Computed effects of mutations in a 90-residue minibinder against a bleomycin resistance protein

The target is a bleomycin resistance protein from Rhodospirillales, and the sequence used here may be a single domain of it.

Target sequence: MAAAPILRCRDIDRAERFYREVLGGTANWAWGEGNPGYRSVTVFGAELHLSSFAGDGAFGTAVYIRVDEVDAIAARIGSVAPDCIEHGPEDQPWGQRELYVRDPDNNQLRFGQAVGRAGTD

Starting binder sequence: QSSSRISLEMHLKEFKGFLYVEGIINVPGSSKPPAILYYPAYPNSGVEEALEVARELGASEEDVREFRRRFEEEWREVQREAREYRRRAQ

Backbone model:
Amino acid sequence: MAAAPILRCRDIDRAERFYREVLGGTANWAWGEGNPGYRSVTVFGAELHLSSFAGDGAFGTAVYIRVDEVDAIAARIGSVAPDCIEHGPEDQPWGQRELYVRDPDNNQLRFGQAVGRAGTD
Amino acid sequence: QSSSRISLEMHLKEFKGFLYVEGIINVPGSSKPPAILYYPAYPNSGVEEALEVARELGASEEDVREFRRRFEEEWREVQREAREYRRRAQ
């Protein structure tokens, strides 16, 4: 069982381009021919929904995504759209190496990779 | 006094069996074009976004307060229209 967060976007074509082209994700399905629209994408194994309907979610929502190789994700994003990297990758004291990315609608994706360094102390 | 009031049109629309509302918002005197917001035709919390759009188009806070009441009234009317549409489509 998994949840699919719904992310508010102003322009669903612009949002999908970011998730497909910057994040390297895949489009699963779509309703609508532009705005208004509702679409499903998968990025790094996580399914997200994108909605250009008012009232579906809020701009600036944060989503945490557990990943296996956060440094590779950072390198990919950095080669295409470095300005959307808000922070990291950086080891955090809670045992995660984290990368924060901002989408065109101010939603934040937090990618976390479990690291063993905090446990070796 | 003539027309500083925010203009609002709500149009019930349908695509592939799903009803939605196209909301068109204009602020008289704005240099920006009318804004369009889309809503599912069921209850939702979208009024705050419409108020923010009106502010972005240059509306005063006095006009925004009155716009909220008008938006809620128009929304109730379009909801009645949507219910009638669904009933007759059966």

All structures and effects reported here are computed from predicted complexes judged at their interface; none has been measured.

Step 1 combines Phe15Leu and Phe18Pro in the starting design, and the pair is computed to be unfavorable. Both binder residues lie on neighboring strands and face the target's Trp31. Phe15 also covers Gly32 and Glu33 of the target, while Phe18 reaches its Phe53. In the variant, neither Leu15 nor Pro18 is placed with confidence. A likely reason is the loss of two aromatic rings from an aromatic patch, but the pair does not show which mutation costs more. The starting design remains the running best.

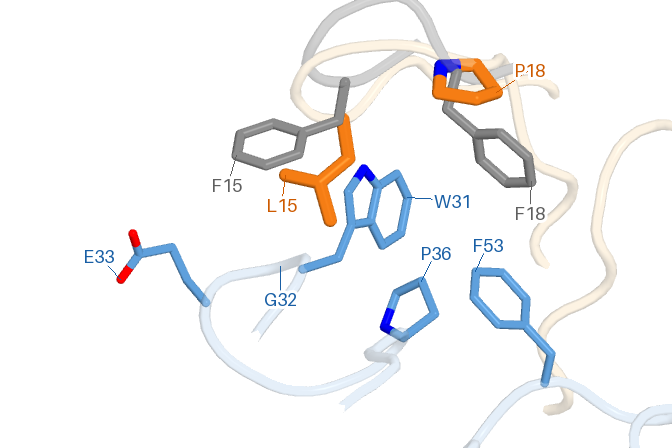
Close-up of Phe15Leu and Phe18Pro, with the old side chains in gray, the new ones in orange and target residues Trp31, Gly32, Glu33, Pro36 and Phe53 in blue. Here and below, any dashes link polar atoms that lie close in one sampled model; the text counts only contacts that most of the models share.

Step 2 tests Phe15Met alone, again in the starting design, and the mutation is predicted to be neutral. Phe15, on the first strand of the binder, lies against Trp31, Gly32 and Glu33 of the target. Met15 keeps only the contact with Trp31. Methionine is flexible and nonpolar, so it can probably still cover part of the tryptophan, which may offset the contacts it gives up. With no gain predicted, the starting design is kept.

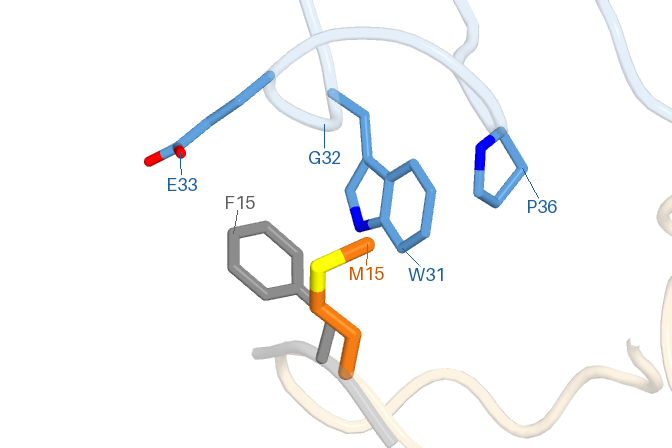
Close-up of Phe15Met with target residues Trp31, Gly32, Glu33 and Pro36.

Step 3 places a charged residue at the same position, Phe15Arg, and this too is predicted to be neutral. The contacts with the target's Gly32 and Glu33 disappear, and the one with Trp31 stays. In addition, the arginine side chain forms a hydrogen bond to the backbone of the target's Pro36. The new polar contact plausibly compensates for the lost aromatic packing. The running best is still the starting design.

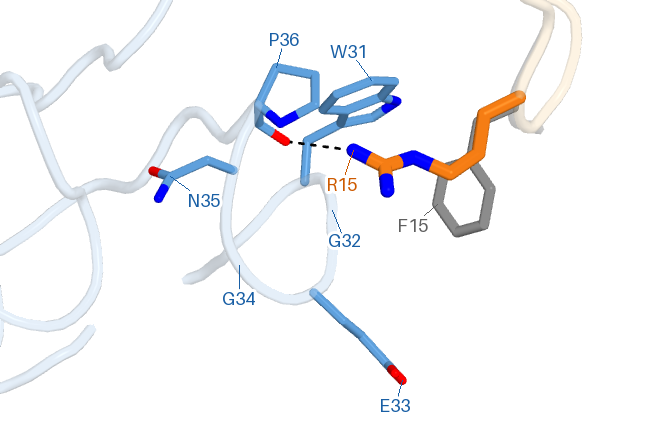
Close-up of Phe15Arg with target residues Trp31, Gly32, Glu33, Gly34, Asn35 and Pro36.

Step 4 moves to the third strand of the binder with Tyr39Phe, a mutation computed to be favorable. Tyr39 rests on the target's Ala54, and Phe39 makes the same contact. The only chemical difference is the missing hydroxyl group. Since Ala54 is small and nonpolar, the hydroxyl probably has little to offer there, and a purely hydrophobic ring suits the spot better. The design carrying Phe39 becomes the running best.

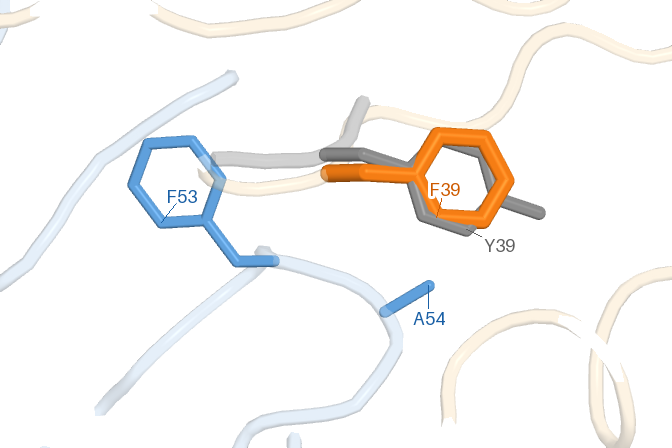
Close-up of Tyr39Phe with target residues Phe53 and Ala54.

Step 5 introduces Tyr20Leu into that design, and the mutation is strongly disfavored by the calculation. Tyr20, on the second strand of the binder, lies against Trp31, Pro36 and Phe53 of the target. Leu20 keeps no more than a marginal contact with Pro36. Changes appear elsewhere as well: the binder's Phe15 loses Gly32 and Glu33, and its Tyr38 loses Asn35. In return, the binder's Lys16 gains a salt bridge with the target's Glu33, and its Tyr42 gains packing and a hydrogen bond with Asp56. These gains do not make up the deficit, probably because leucine lacks the broad aromatic face that spans three target residues. The Phe39 design is retained.

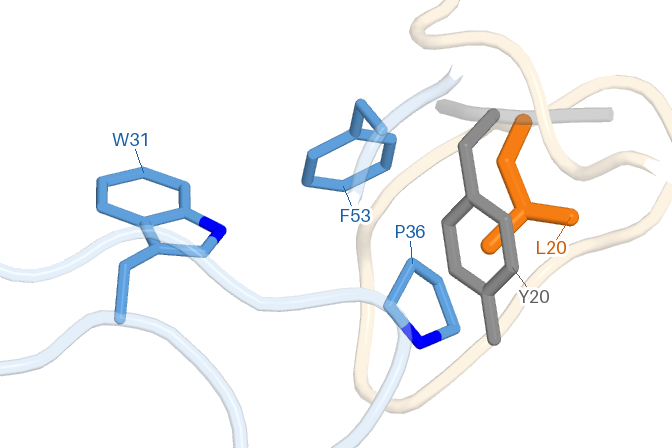
Close-up of Tyr20Leu with target residues Trp31, Pro36 and Phe53.

Step 6 replaces two acidic residues on the first helix of the binder, Glu49Tyr and Glu56Tyr, and the pair is predicted to be highly deleterious. Glu49 forms a salt bridge with the target's Arg8 and also touches Ala54, whereas Glu56 has only a slight contact with Arg10. Neither tyrosine settles into a reliable position. The loss of negative charge opposite Arg8 is a probable cause, although the two mutations are not separated here. The running best does not change.

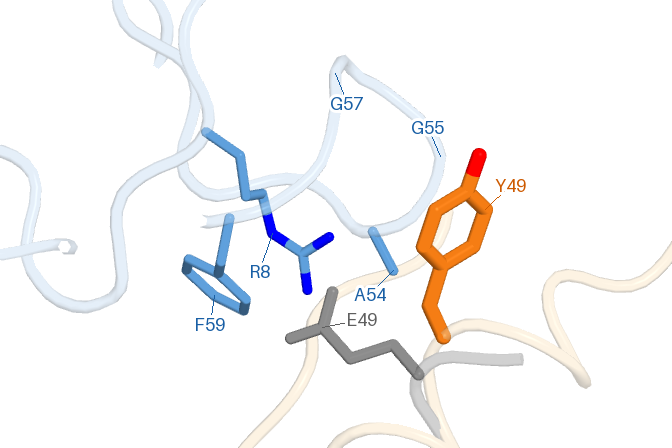
Close-up of Glu49Tyr with target residues Arg8, Ala54, Gly55, Gly57 and Phe59.

Step 7 examines position 49 by itself with Glu49Arg, which is computed to be highly unfavorable. The salt bridge to the target's Arg8 and the contact with Ala54 are both lost, and the new side chain has no dependable placement. Here the charge is reversed, so a positive binder residue would face a positive target residue, and repulsion is the likely explanation. The Phe39 design stays in place.

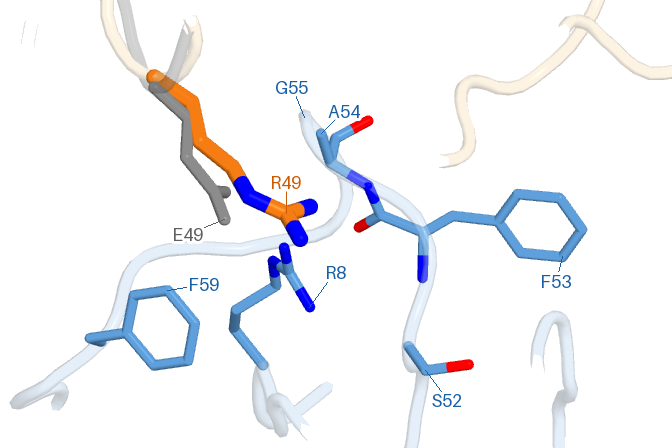
Close-up of Glu49Arg, laid onto the earlier design's pose, with target residues Arg8, Ser52, Phe53, Ala54, Gly55 and Phe59.

Step 8 pairs Phe15Arg with Leu37Phe, and the combination is strongly disfavored by the calculation. Leu37, on the third strand of the binder, makes only a faint contact with the target's Arg8. In the variant, neither Arg15 nor Phe37 is confidently positioned, so the contacts that Phe15 makes with Trp31, Gly32 and Glu33 are gone. Phe15Arg alone is neutral in the starting design, which casts suspicion on the larger ring at position 37 or on the combination, but Leu37Phe is not tested alone. The running best is unchanged.

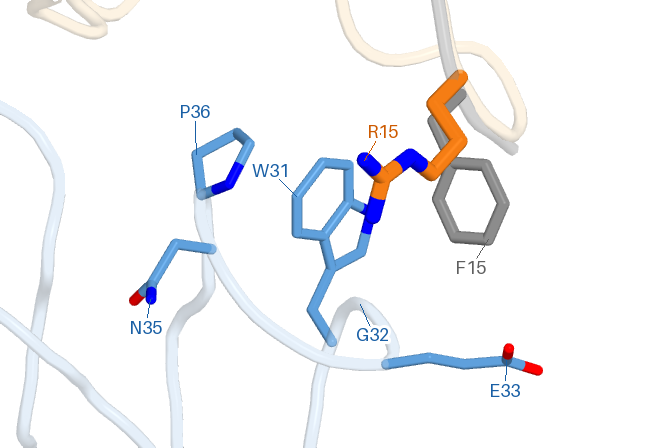
Close-up of Phe15Arg with target residues Trp31, Gly32, Glu33, Asn35 and Pro36.

Step 9 joins Phe18Ala on the second strand with Phe39Met on the third, and the pair is predicted to be highly deleterious. Ala18 still meets the target's Trp31 but no longer reaches Phe53. Met39 makes only weak contact with Phe53 and Ala54, where Phe39 sits firmly against Ala54. Both changes remove an aromatic ring, and the reduced hydrophobic cover probably accounts for the loss, though the share of each mutation is unknown. The Phe39 design is carried forward.

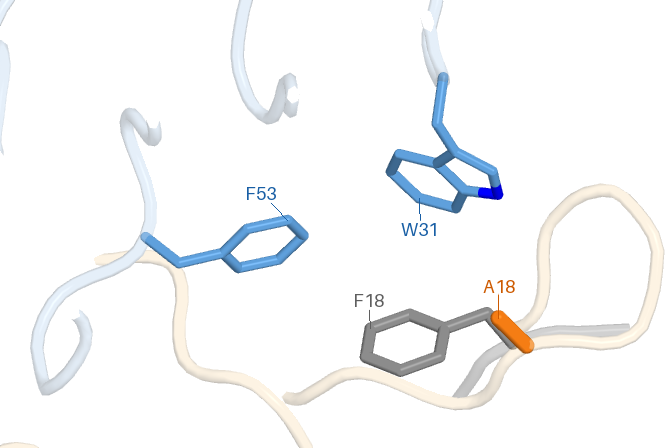
Close-up of Phe18Ala with target residues Trp31 and Phe53.

Step 10 turns to the next residue on the third strand with Pro40Arg, which is computed to be favorable. Pro40 touches only the target's Phe53. Arg40 keeps that contact, adds packing against Asp56 and forms a salt bridge with it. The binder's Tyr38 loses its contact with Phe53 in the process. The pairing of opposite charges probably outweighs this loss. The running best now carries both Phe39 and Arg40.

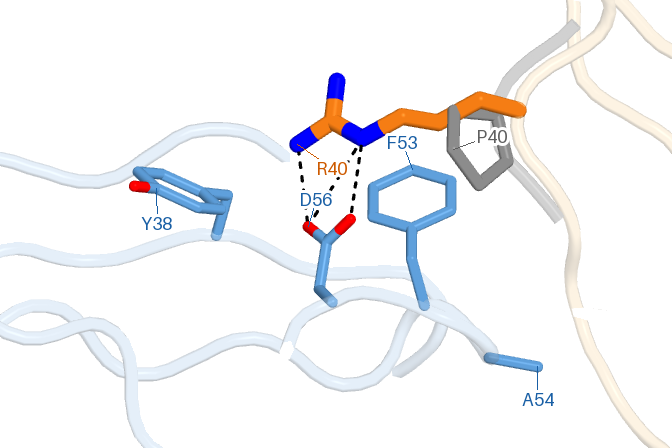
Close-up of Pro40Arg with target residues Tyr38, Phe53, Ala54 and Asp56.

Step 11 combines Ser4Gly, in a loop of the binder, with Phe15Lys on the first strand, and the pair is favored by the calculation. Position 4 has no lasting contact with the target before or after the change. Lys15 keeps the contacts with Trp31 and Gly32, gives up packing on Glu33, and forms side-chain hydrogen bonds to the backbone of Glu33, Gly34 and Pro36. The neighboring Lys16 of the binder now lies against Trp31 and Gly32 as well, while Tyr20 loses Trp31. The new hydrogen bonds are a plausible source of the benefit, but Ser4Gly cannot be ruled out as a contributor. Both mutations enter the running best.

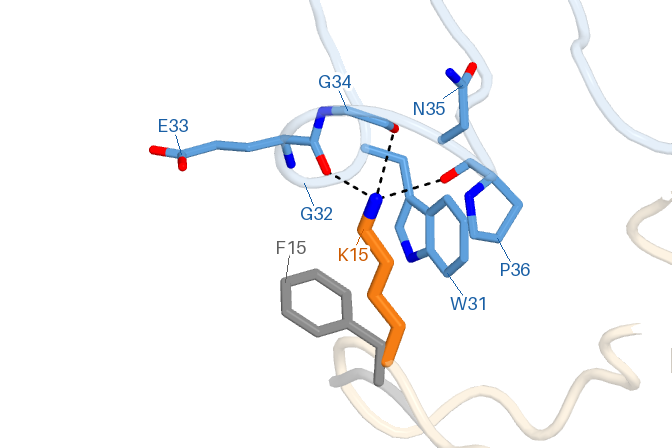
Close-up of Phe15Lys with target residues Trp31, Gly32, Glu33, Gly34, Asn35 and Pro36.

Step 12 tests Lys16Glu together with Phe18Met, and the pair is predicted to be deleterious. Glu16 stays against the target's Trp31 and exchanges its packing on Gly32 for a side-chain hydrogen bond to that residue's backbone. Met18 retains both of the contacts made by Phe18, with Trp31 and Phe53. The clearer damage is at the binder's Lys15, which loses its packing on Gly32 and its hydrogen bond to Gly34. An acidic side chain next to Lys15 may draw it away from the target, though the pair alone cannot establish this. The running best holds.

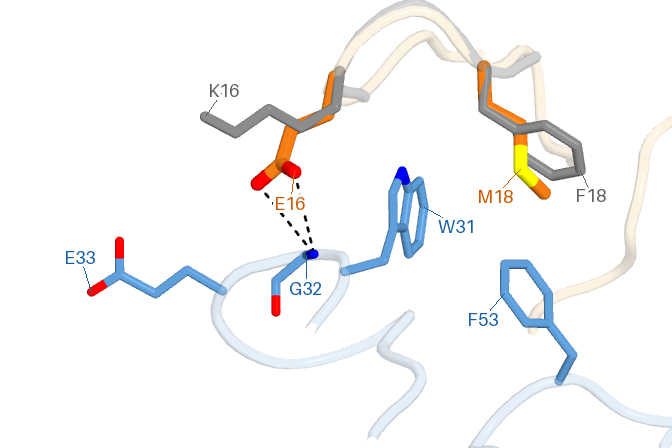
Close-up of Lys16Glu and Phe18Met with target residues Trp31, Gly32, Glu33 and Phe53.

Step 13 couples Lys16Glu with Ser31Pro, a change in another binder loop, and this combination is computed to be unfavorable. Residue 31 of the binder has no stable contact with the target in either form. Glu16 keeps Trp31 and loses Gly32, and Lys15 again gives up Gly32 and the hydrogen bond to Gly34. The contacts therefore point to position 16, probably through its reversed charge, while any effect of Ser31Pro stays unresolved. The running best is kept.

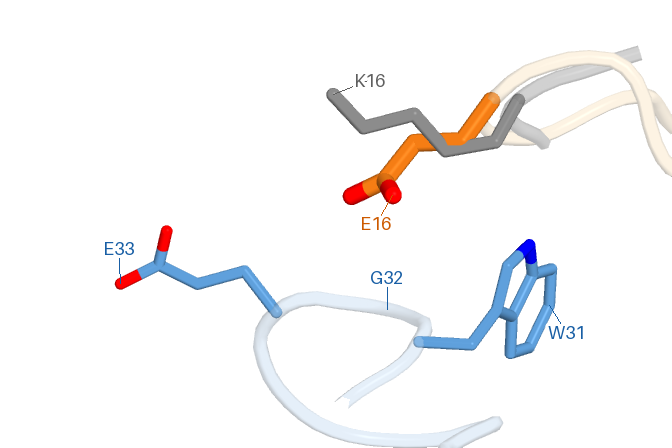
Close-up of Lys16Glu with target residues Trp31, Gly32 and Glu33.

Step 14 shortens a side chain on the first helix with Leu51Val, and the mutation is disfavored by the calculation. Neither Leu51 nor Val51 makes a lasting contact with the target, and no other contact changes. The interface therefore offers no explanation for the result. The running best keeps Leu51.

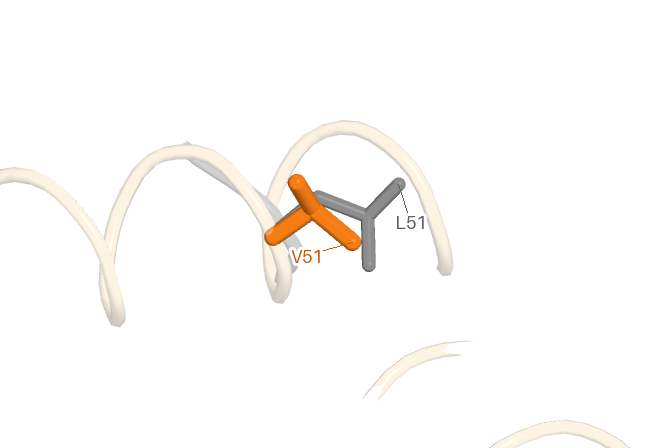
Close-up of Leu51Val, where no target residue is close enough to be drawn.

Step 15 isolates Lys16Glu, and the single mutation is predicted to be deleterious. Glu16 still touches the target's Trp31 but not Gly32. Lys15 loses its packing on Gly32 and its hydrogen bond to the backbone of Gly34, and gains one to the backbone of Asn35. The same losses at Lys15 accompany Glu16 in all three variants that contain it, which supports the inference that the acidic charge disturbs its neighbor. Lys16 remains in the running best.

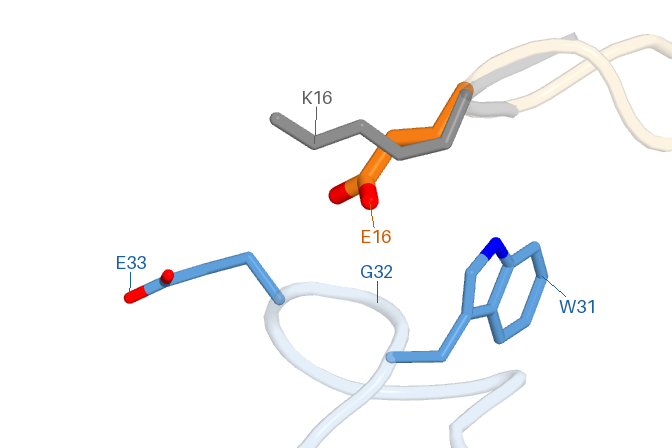
Close-up of Lys16Glu with target residues Trp31, Gly32 and Glu33.

Step 16 brings together Phe18Trp and Leu37Lys, and the pair is computed to be highly unfavorable. Trp18 stays against the target's Trp31 but loses Phe53, so the larger ring brings no wider contact. Lys37 places a positive charge close to the target's Arg8, where Leu37 makes only slight contacts with Arg8 and Ala54. A new contact between the binder's Ser45 and the target's Gly55 does not rescue the design. Repulsion between like charges is a likely contributor, but the two mutations are not separated. The running best stands.

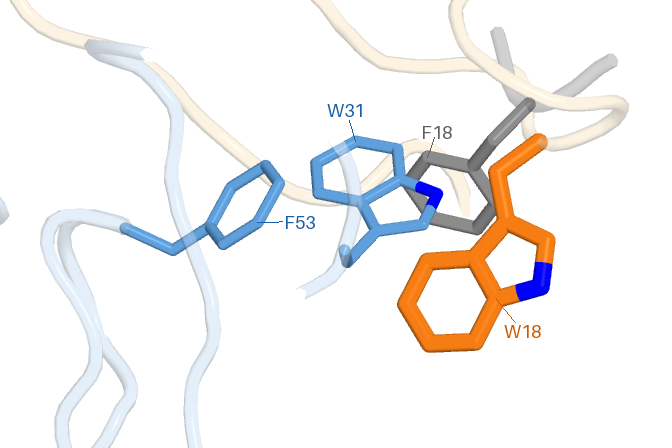
Close-up of Phe18Trp with target residues Trp31 and Phe53.

Step 17 strips two adjacent side chains from the third strand, Leu37Gly and Tyr38Gly, and the pair is strongly disfavored by the calculation. Tyr38 lies against Asn35 and Pro36 of the target, and its backbone hydrogen-bonds to the backbone of Ala54. Neither glycine is placed with confidence, and these contacts are lost. Removing the large tyrosine side chain is probably costly, although Leu37Gly may contribute. No change is made to the running best.

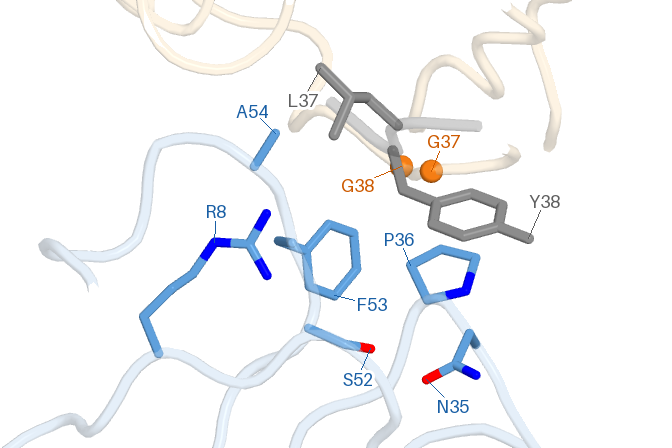
Close-up of Leu37Gly and Tyr38Gly with target residues Arg8, Asn35, Pro36, Ser52, Phe53 and Ala54.

Step 18 tests position 38 alone with Tyr38Thr, which is predicted to be highly deleterious. Thr38 preserves the backbone hydrogen bond to Ala54 and the contact with Pro36, and it gains one with Phe53, but it loses Asn35. The backbone pairing is therefore not sufficient by itself. The small threonine probably cannot replace the broad aromatic surface of tyrosine. Tyr38 is retained.

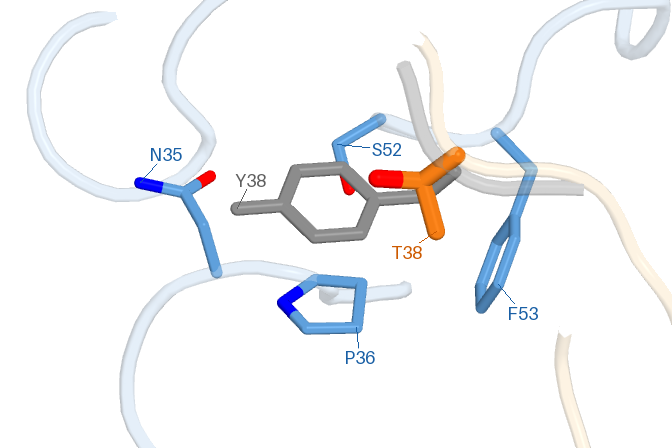
Close-up of Tyr38Thr with target residues Asn35, Pro36, Ser52 and Phe53.

The best design overall is the one reached at step 11. It differs from the start by Ser4Gly, Phe15Lys, Tyr39Phe and Pro40Arg, and is predicted to be far better than the starting design, with a confidently modelled interface.

Final binder sequence: QSSGRISLEMHLKEKKGFLYVEGIINVPGSSKPPAILYFRAYPNSGVEEALEVARELGASEEDVREFRRRFEEEWREVQREAREYRRRAQ

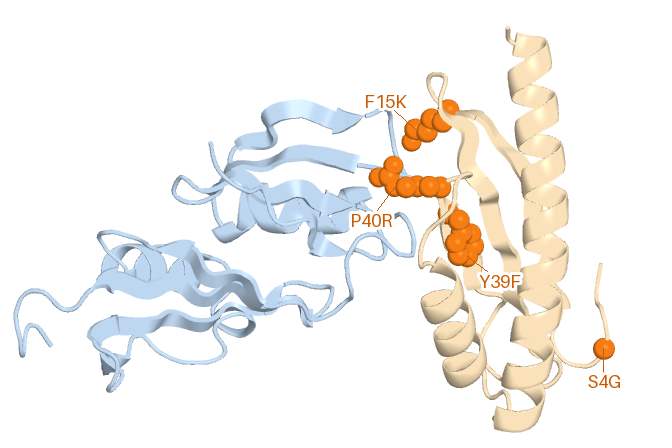
The whole final complex, with the target in pale blue, the binder in pale orange and the side chains that differ from the start as orange spheres.

The predictions favor a binder that matches two features of this target: an aromatic and nonpolar surface around Trp31, Pro36, Phe53 and Ala54, and charged residues at its edges. Tyrosine is favored at binder positions 20 and 38, where Leu20 and Thr38 are each strongly disfavored as single mutations. Phenylalanine is favored over tyrosine at position 39, against Ala54. Phenylalanine also appears to suit position 18, between Trp31 and Phe53, but every replacement there is tested alongside another mutation, so this remains tentative.

Charge needs to be matched to location. Position 49 calls for an acidic side chain facing Arg8 of the target, and arginine there is strongly disfavored. Position 40 benefits from arginine, which pairs with Asp56. Position 15 is more tolerant: methionine and arginine are neutral in the starting design, and lysine, which reaches the backbone of the loop at Glu33, Gly34 and Pro36, belongs to a favorable pair. Position 16 is better left as lysine than changed to glutamate.

The main things to avoid are small or non-aromatic side chains at positions 20 and 38, and a positive charge facing Arg8. Changes at position 37 also call for caution, since phenylalanine, lysine and glycine all occur in strongly disfavored pairs, though none is tested alone. Finally, Leu51Val shows that a residue without target contacts can still matter in the calculation, for reasons the contacts do not reveal.